# Antibody Fv variants against a Rhodococcus opacus serine protease

Target serine protease: MGLAVPINSTTRQIIAALVSAGRVRRAWLGIAGMQVPLPPKLQGRIGSKTGLQVAGVSPGSPAAEAGLRRGDIMVELDGKPIVTTTAVQRLMVEDAIDRQIEITVWRNGALVDVFARPRELAA

Starting Fv, with heavy and light chains each numbered sequentially: VH: EVQLVQSGAEVKKPGASVKVSCKASGYSITRYGMHWVRQAPGQGLEWIGGILLLFDTTYYRRKFQGRVTMTADTSTSTVYMELSSLRSEDTAVYYCARMPHDDYSLKFYFDYWGQGTLVTVSS VL: DVQVTQSPSSLSASVGDRVTITCRSSQSLLDSDGDNSLSWYLHKPGKAPQLLIYDVSSRASGVPDRFSGSGSGTDFTLTISSLQPEDFATYYCLQQYYFTATFGQGTKVEIK

The two are predicted to dock like this:
């Protein structure tokens, strides 16, 4: 329990195998993200130089239902700062399934809050 | 047992279009990206673009923007690349290549490749 | 705008030699995790390219352990620790920048 395992490409592959085998339940949001620099004026307000741009939204997904759009830059999810896909993966665990999650994005020059309800990630 | 089987060689005149097919078997094309790469005679590999059905989106290299269209037919598990306004420098072997996908990141690397399709553009 | 250059353009080597190929970009490239995304491919005439290394250093399934990748930032290396007869081919790196990918120009490894 006290052993911390870093979330990286190798660890993500191991977690994916465990989800596929039905051993670990994961939450599904239905986005692909990419780390991008934030506009300079936003960096000071957020406390980060980067955010996670939504590069794609799966049709019919929790993200699509929440109104996330390709081009949105995620800066916060469930009260936590978001700068990498690893940060999203860390939060998309069993206790996020079917829970309403607030997501803050930079969209068209403004911060916008959307509310998503992740579903269980199918194996 | 993943296989990508491409359509046969084509001879075209300048100004025409060509549509190359890539039939996938051994996996679902809705869950992986499909990219296209070409090699002109005596040249290296050149990435053209990709289609990601899970996110209903395409990505094209800027120099091909406006001349290339990538589509898919899920009922036949086939991805298509159409290149229009052909020029002699478009003579190349065109490969389709599968992009693995994890749930949140967009990483372009290609684990399985089609056999290649020679497209010759000549007067 | 991103320039991806491999070095050398070609080399001659004997079976058993250690071979090193470098891939350099004009700027540091980041993937969706804020890390460098770079992959290496082997290509023989008349065959499709074959993935060797992804994520800088991860070997693809079935790739022998004589192939290794390393690097960060703008400089990346493919090493073949002991060249085998089947390794004479052209090698390409692929670097991602946001929504585009760029191959290096290739490195031809020839038998001496």
């Amino acid at each position: 329990m006290g052993l911390a395992v870093p979330i990286n490409s190798t660890t993500r592959q191991i977690i994916a195998a465990l989800v596929s085998a039905g051993r670990v339940r994961r939450a599904w949001l239905g986005i692909a993200g990419m780390q991008v620099p934030l506009p300079p004026k936003l960096q000071g307000r957020i406390g980060s130089k980067t955010g996670l741009q939504v590069a794609g939204v799966s049709p019919g997904s929790p993200a699509a239902e929440a109104g996330l759009r390709r081009g949105d830059i995620m800066v916060e999810l469930d009260g936590k700062p978001i700068v990498t896909t690893t940060a999203v993966q860390r939060l998309m665990v069993e206790d996020a399934i079917d829970r309403q999650i607030e997501i803050t994005v930079w969209r068209n020059g403004a911060l916008v809050d959307v509310f998503a309800r992740p579903r269980e990630l199918a194996a | 047992e993943v296989q990508l089987v491409q359509s046969g060689a084509e001879v075209k005149k300048p100004g025409a279009s060509v549509k190359v097919s890539c039939k996938a078997s051994g996996y679902s094309i809705t869950r992986y990206g499909m990219h296209w790469v070409r090699q002109a005679p005596g040249q290296g590999l050149e990435w053209i673009g990709g289609i990601l059905l899970l996110f209903d989106t395409t990505y094209y290299r800027r120099k091909f923007q406006g001349r290339v269209t990538m589509t898919a037919d899920t009922s036949t598990s086939t991805v298509y690349m159409e290149l229009s306004s052909l020029r002699s420098e478009d003579t190349a072997v065109y490969y389709c290549a599968r992009m693995p996908h994890d749930d949140y990141s967009l990483k372009f690397y290609f684990d399985y490749w089609g056999q290649g399709t020679l497209v010759t553009v000549s007067s | 705008d991103v320039q991806v250059t491999q070095s050398p353009s070609s080399l001659s080597a004997s079976v058993g030699d250690r071979v090193t190929i470098t891939c350099r970009s004009s700027q540091s490239l980041l993937d969706s995790d804020g890390d460098n995304s770079l992959s290496w491919y082997l290509h023989k005439p008349g065959k499709a390219p074959q993935l060797l290394i992804y994520d800088v250093s991860s070997r693809a399934s079935g790739v022998p352990d004589r192939f290794s990748g390393s690097g960060s930032g703008t400089d990346f290396t493919l090493t073949i620790s002991s060249l085998q007869p089947e390794d004479f081919a052209t090698y390409y790196c692929l670097q991602q920048y946001y929504f585009t990918a760029t191959f290096g120009q290739g490195t031809k490894v020839e038998i001496k």

All structures and changes in binding were predicted computationally, and none was confirmed by measurement.

## The CDR-H2 and CDR-H3 loops

Binding was first examined for heavy Phe55 to His, Asp56 to Glu and Asp103 to Glu, and the prediction was a large loss relative to the starting baseline. Heavy Phe55 had rested against target Ile31, Ala32 and Gly56 through Ser58, while the aspartates only grazed the target. The variant had no reliable pose to explain the loss and was dropped.

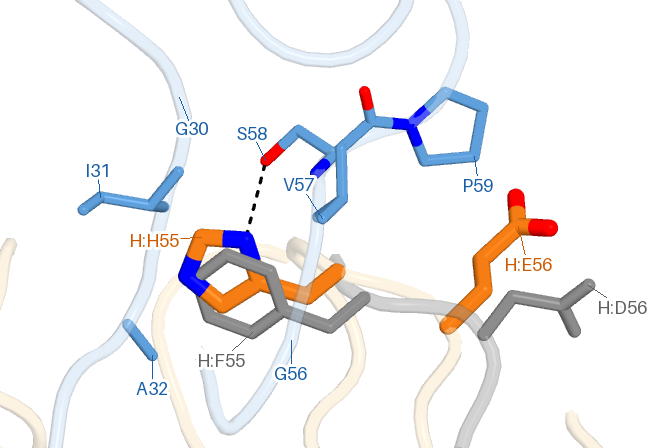
Heavy Phe55 to His and Asp56 to Glu near target Ile31, Ser58 and Pro59, with old side chains gray, new ones orange and target residues blue. The close-ups each come from a single predicted structure, whose polar contacts are dashed; the text counts only contacts that most of the models share.

Introduced into the baseline, heavy Leu54 to Ser, heavy Tyr104 to Gly and light Ser32 to Tyr produced a large predicted loss in binding. Heavy Tyr104 had lain against target Ile31, Thr85, Val88, Gln89 and Met92. Removing its ring plausibly uncovered that partly nonpolar patch, although the variant could not be placed with confidence and no mutation was tested alone.

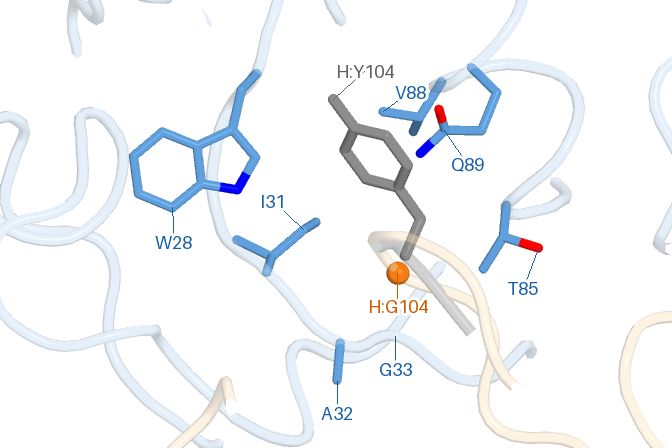
Heavy Tyr104 to Gly beside target Ile31, Thr85, Val88 and Gln89.

With heavy Leu54 to Gly, Phe55 to His and Asp103 to Glu, interaction with the target was predicted to be favoured, and this variant became the baseline. The longer heavy Glu103 reached the backbone of target Leu29, Gly30 and Ile31, where its carboxylate could accept hydrogen bonds. Heavy His55 preserved the ring packing and added a hydrogen bond to the target Ile31 backbone, while heavy Gly54 kept the backbone bond to target Ser58. Backbone pairing with target Gly33 passed from heavy Tyr104 to heavy Glu103 and Leu106. The first variant had also carried heavy His55 and Glu103, so their value apparently depended on the residues at heavy positions 54 and 56.

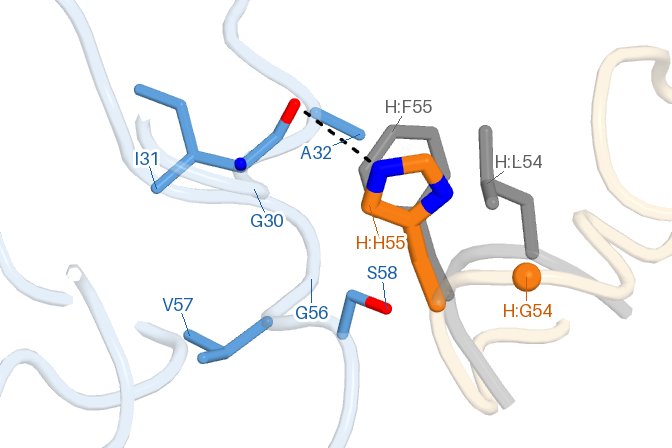
Heavy Phe55 to His and Leu54 to Gly beside target Ile31, Ala32 and Ser58.

## Heavy position 104 and the edge of CDR-H2

Predicted binding strength for heavy Tyr104 to Phe seemed higher than for the baseline, and the mutation was carried forward. The ring still touched target Ile31, Leu52, Val88 and Met92, but exchanged target Gln89 for Leu29. The tyrosine hydroxyl had no hydrogen bond to the target in that baseline, so a plain ring probably suited these hydrophobic neighbours better. Elsewhere, heavy Glu103 gained contact with target Trp28, and heavy Thr58 lost a backbone bond to target Arg70.

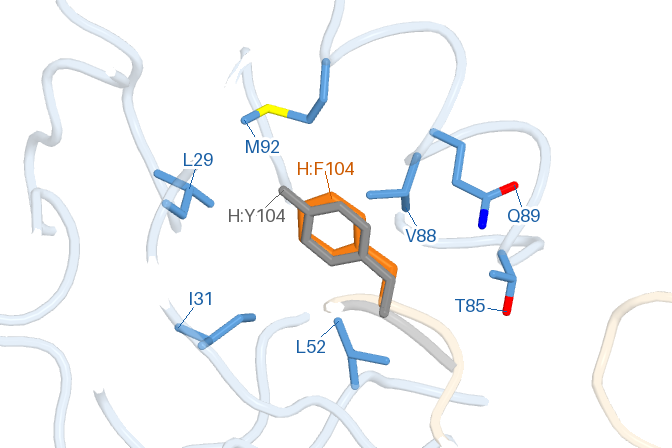
Heavy Tyr104 to Phe among target Leu29, Ile31, Leu52, Val88 and Met92.

Heavy Leu52 to Lys, heavy Phe104 to Arg and light Ser32 to Arg were predicted to strongly disfavour complex formation. No dependable pose emerged. A charge in the hydrophobic site of heavy Phe104 was one likely cost. Another was replacing the small light Ser32, which had hydrogen-bonded to target Gln35 and the target Val83 backbone.

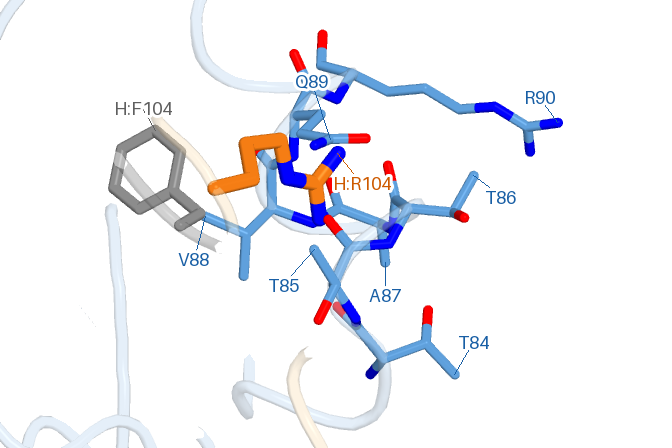
Heavy Phe104 to Arg, laid onto the baseline pose, near target Thr85, Val88 and Gln89.

For heavy Ser28 to Thr, Leu53 to Pro and Asp56 to Glu, the computed result was a gain in binding, and all three mutations entered the baseline. None of the old residues had steadily touched the target. Of the new ones, only heavy Glu56 did, lying against target Pro59 and bonding through its backbone to target Arg70. Proline may have helped by stiffening CDR-H2, but the contributions were not separated.

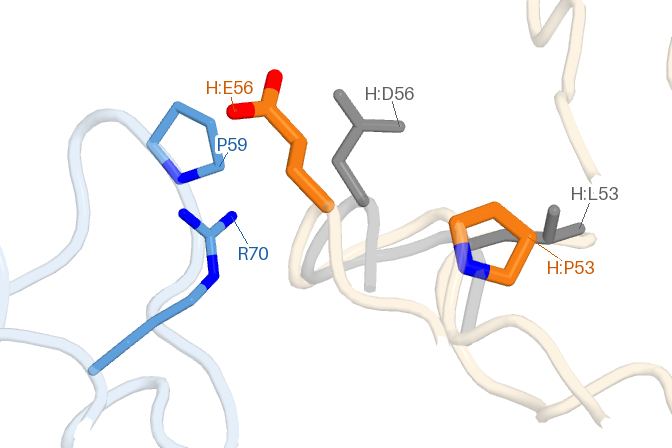
Heavy Asp56 to Glu and Leu53 to Pro with target Pro59 and Arg70.

## Light position 33 and heavy positions 57 and 106

Added to the baseline, heavy Leu106 to Lys, light Asp33 to Leu and light Phe99 to Met produced a steep fall in predicted binding. Light Asp33 had formed a salt bridge with target Arg12 and hydrogen bonds with target Thr85 and Thr86, which a leucine side chain could not supply. Heavy Leu106 and light Phe99 had both leaned on target Met34. Either region could have suffered, as the variant's placement remained uncertain.

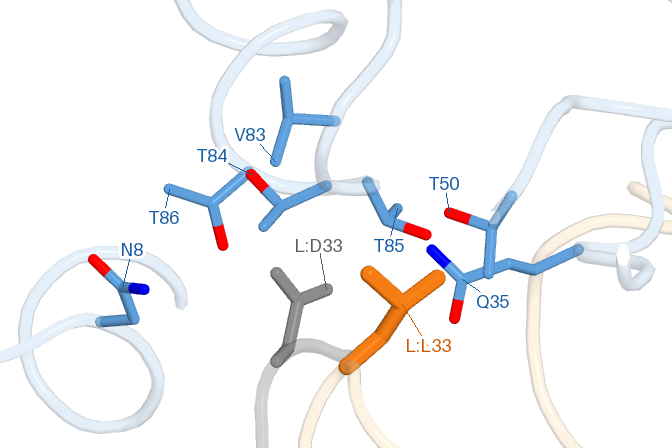
Light Asp33 to Leu, laid onto the baseline pose, near target Thr84, Thr85 and Thr86.

With heavy Thr57 to Tyr, Leu106 to Phe and Lys107 to Asp, interaction was expected to be strongly disfavoured. Heavy Tyr57 touched target Ala55 and Arg70 but lacked threonine's hydrogen bond to the Ala55 backbone. Heavy Phe106 stayed against target Met34 but lost the backbone pairing with target Gly33. These losses may have outweighed both the removal of a positive charge near target Arg12 and a new salt bridge from heavy Asp102 to target Arg26.

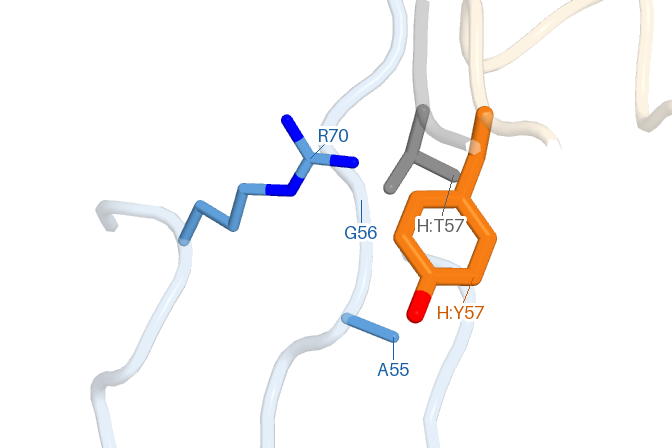
Heavy Thr57 to Tyr beside target Ala55, Gly56 and Arg70.

Modelled binding for heavy Arg31 to Lys, heavy Leu52 to Ile and light Asp33 to Glu seemed weaker than for the baseline. Heavy Lys31 retained the bonds to the backbone of target Ala122 and Ala123, and heavy Ile52 still just brushed target Ala32. Light Glu33 kept the salt bridge to target Arg12, with small rearrangements along target Thr84 through Thr86. The contacts did not explain the decline.

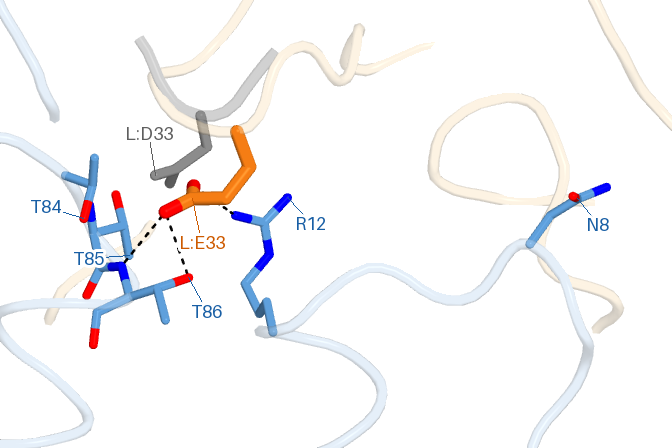
Light Asp33 to Glu beside target Arg12, Thr84, Thr85 and Thr86.

Heavy Thr57 to Asn likely disfavoured complex formation, according to the prediction. Asparagine preserved the hydrogen bond to the target Ala55 backbone but no longer fitted against that residue. Tyrosine had done the reverse, suggesting that threonine suited this site by offering a hydroxyl and a methyl group on one compact side chain.

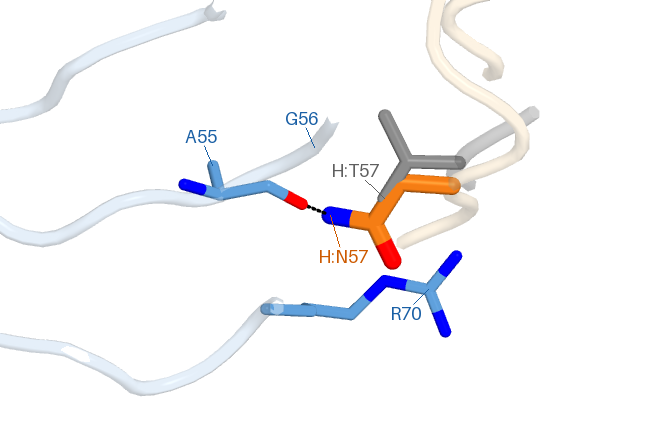
Heavy Thr57 to Asn beside target Ala55, Gly56 and Arg70.

When heavy Arg31 to Met, heavy His55 to Thr and light Asp33 to Phe were examined, the result was a large loss in computed binding. The pose shifted, leaving heavy Thr55 and light Phe33 without lasting target contacts, while heavy Met31 lost the bonds to the target's C-terminal backbone. Heavy Thr57 and Leu106 also lost their hydrogen bonds. Removing several polar anchors together probably unseated the Fv.

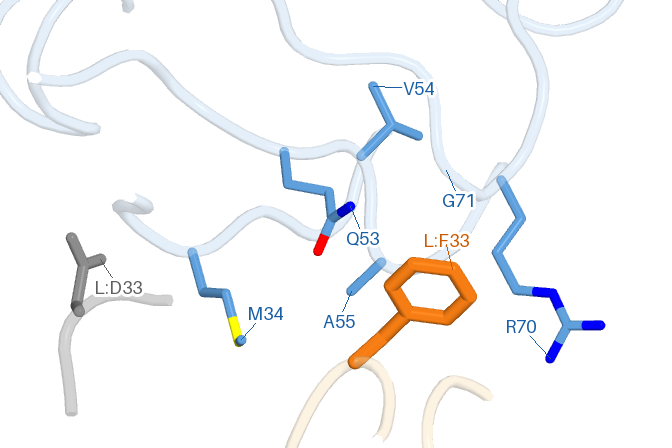
Light Asp33 to Phe, with the baseline laid onto the variant's pose, near target Met34, Gln53, Ala55 and Arg70.

## The heavy chain around target Ile31

Introduced into the baseline, heavy Arg31 to Trp, Asp102 to Phe and Phe104 to Tyr greatly reduced predicted binding. Heavy Trp31 traded hydrogen bonds to target Ala122 and Ala123 for packing against target Trp28 and Leu121. Heavy Phe102 likewise traded a bond to target Gln89 for contact with target Ala32. Heavy Tyr104 gained bonds to the target backbone, but heavy His55 and Thr57 lost theirs to target Ile31 and Ala55. The new contacts apparently did not compensate for those displaced.

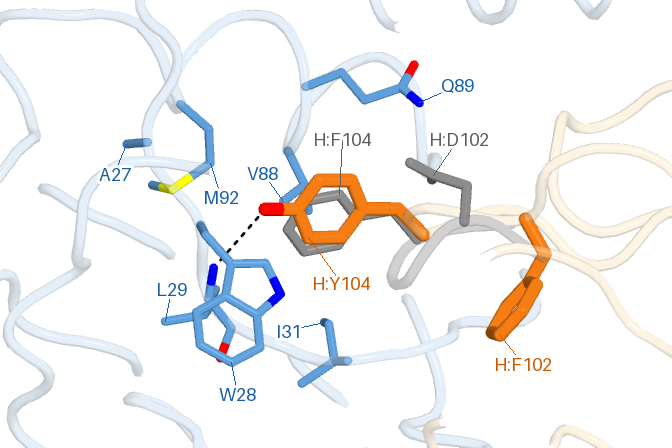
Heavy Phe104 to Tyr and Asp102 to Phe near target Leu29, Ile31, Gln89 and Met92.

With heavy His55 to Leu, Glu56 to Trp and Leu106 to Asn, the modelled interaction was heavily disfavoured. Most packing survived, but these positions lost their hydrogen bonds to target Ile31, Arg70 and Gly33, respectively. Covering much the same surface therefore seemed insufficient, though no single mutation could be blamed.

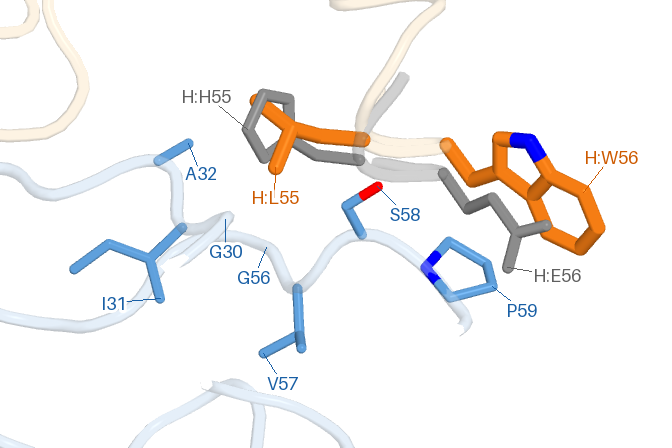
Heavy His55 to Leu and Glu56 to Trp beside target Ile31, Ala32, Ser58 and Pro59.

Predicted binding strength for heavy Glu103 to Ser seemed far lower than for the baseline. Serine kept the backbone pairing with target Gly33 but lost the packing and hydrogen bonds along target Trp28 through Ile31. The Fv moved, separating heavy Phe104 from target Leu29 and breaking the bond from heavy Leu106 to target Gly33. This lone mutation suggested that glutamate's reach and carboxylate also held neighbouring contacts in place.

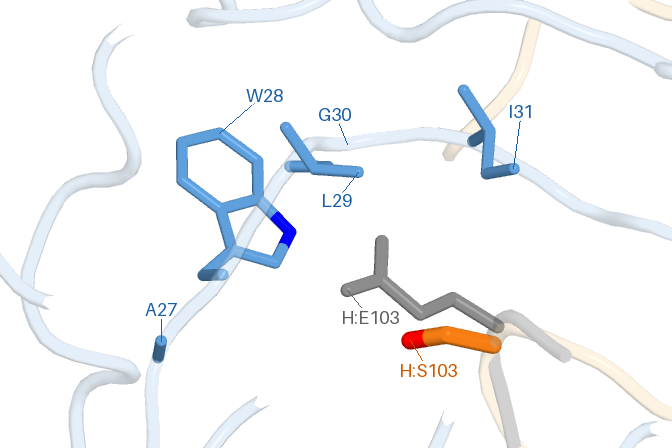
Heavy Glu103 to Ser beside target Trp28, Leu29, Gly30 and Ile31.

## The whole interface

The best design carried heavy Ser28 to Thr, Leu53 to Pro, Leu54 to Gly, Phe55 to His, Asp56 to Glu, Asp103 to Glu and Tyr104 to Phe, with the light chain unchanged. It was predicted to bind far better than the starting Fv, through a confidently modelled interface.

Its sequence was: VH: EVQLVQSGAEVKKPGASVKVSCKASGYTITRYGMHWVRQAPGQGLEWIGGILPGHETTYYRRKFQGRVTMTADTSTSTVYMELSSLRSEDTAVYYCARMPHDEFSLKFYFDYWGQGTLVTVSS VL: DVQVTQSPSSLSASVGDRVTITCRSSQSLLDSDGDNSLSWYLHKPGKAPQLLIYDVSSRASGVPDRFSGSGSGTDFTLTISSLQPEDFATYYCLQQYYFTATFGQGTKVEIK

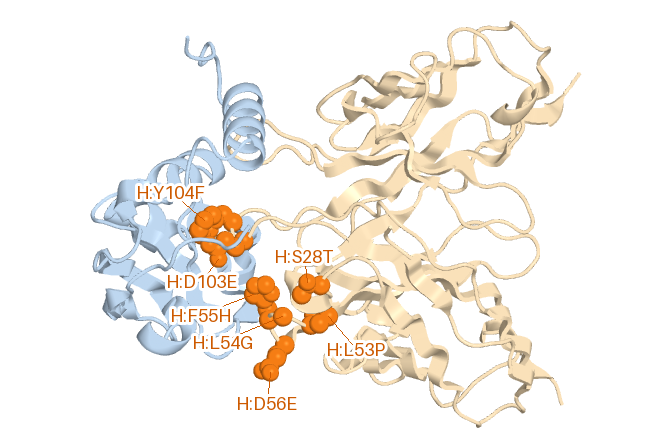
The final complex, with the target pale blue, the Fv pale orange and side chains that differ from the start as orange spheres.

The predictions favoured a binder that hydrogen-bonded to the target's exposed backbone and covered the hydrophobic patch beside it. Single mutations gave the clearest support to three heavy residues: a long, acidic Glu103 along target Leu29 through Ile31, a nonpolar Phe104 against target Leu52, Val88 and Met92, and a compact Thr57 at target Ala55.

Combined mutations suggested keeping a polar ring at heavy His55 alongside Gly54, an aliphatic heavy Leu106 against target Met34, heavy Arg31 at the target's C-terminus, and a short, acidic light Asp33 facing target Arg12. The predictions went against shortening heavy Glu103, and against variants that put positive charges at heavy positions 104 or 106 or exchanged hydrogen-bonding side chains for hydrophobic bulk.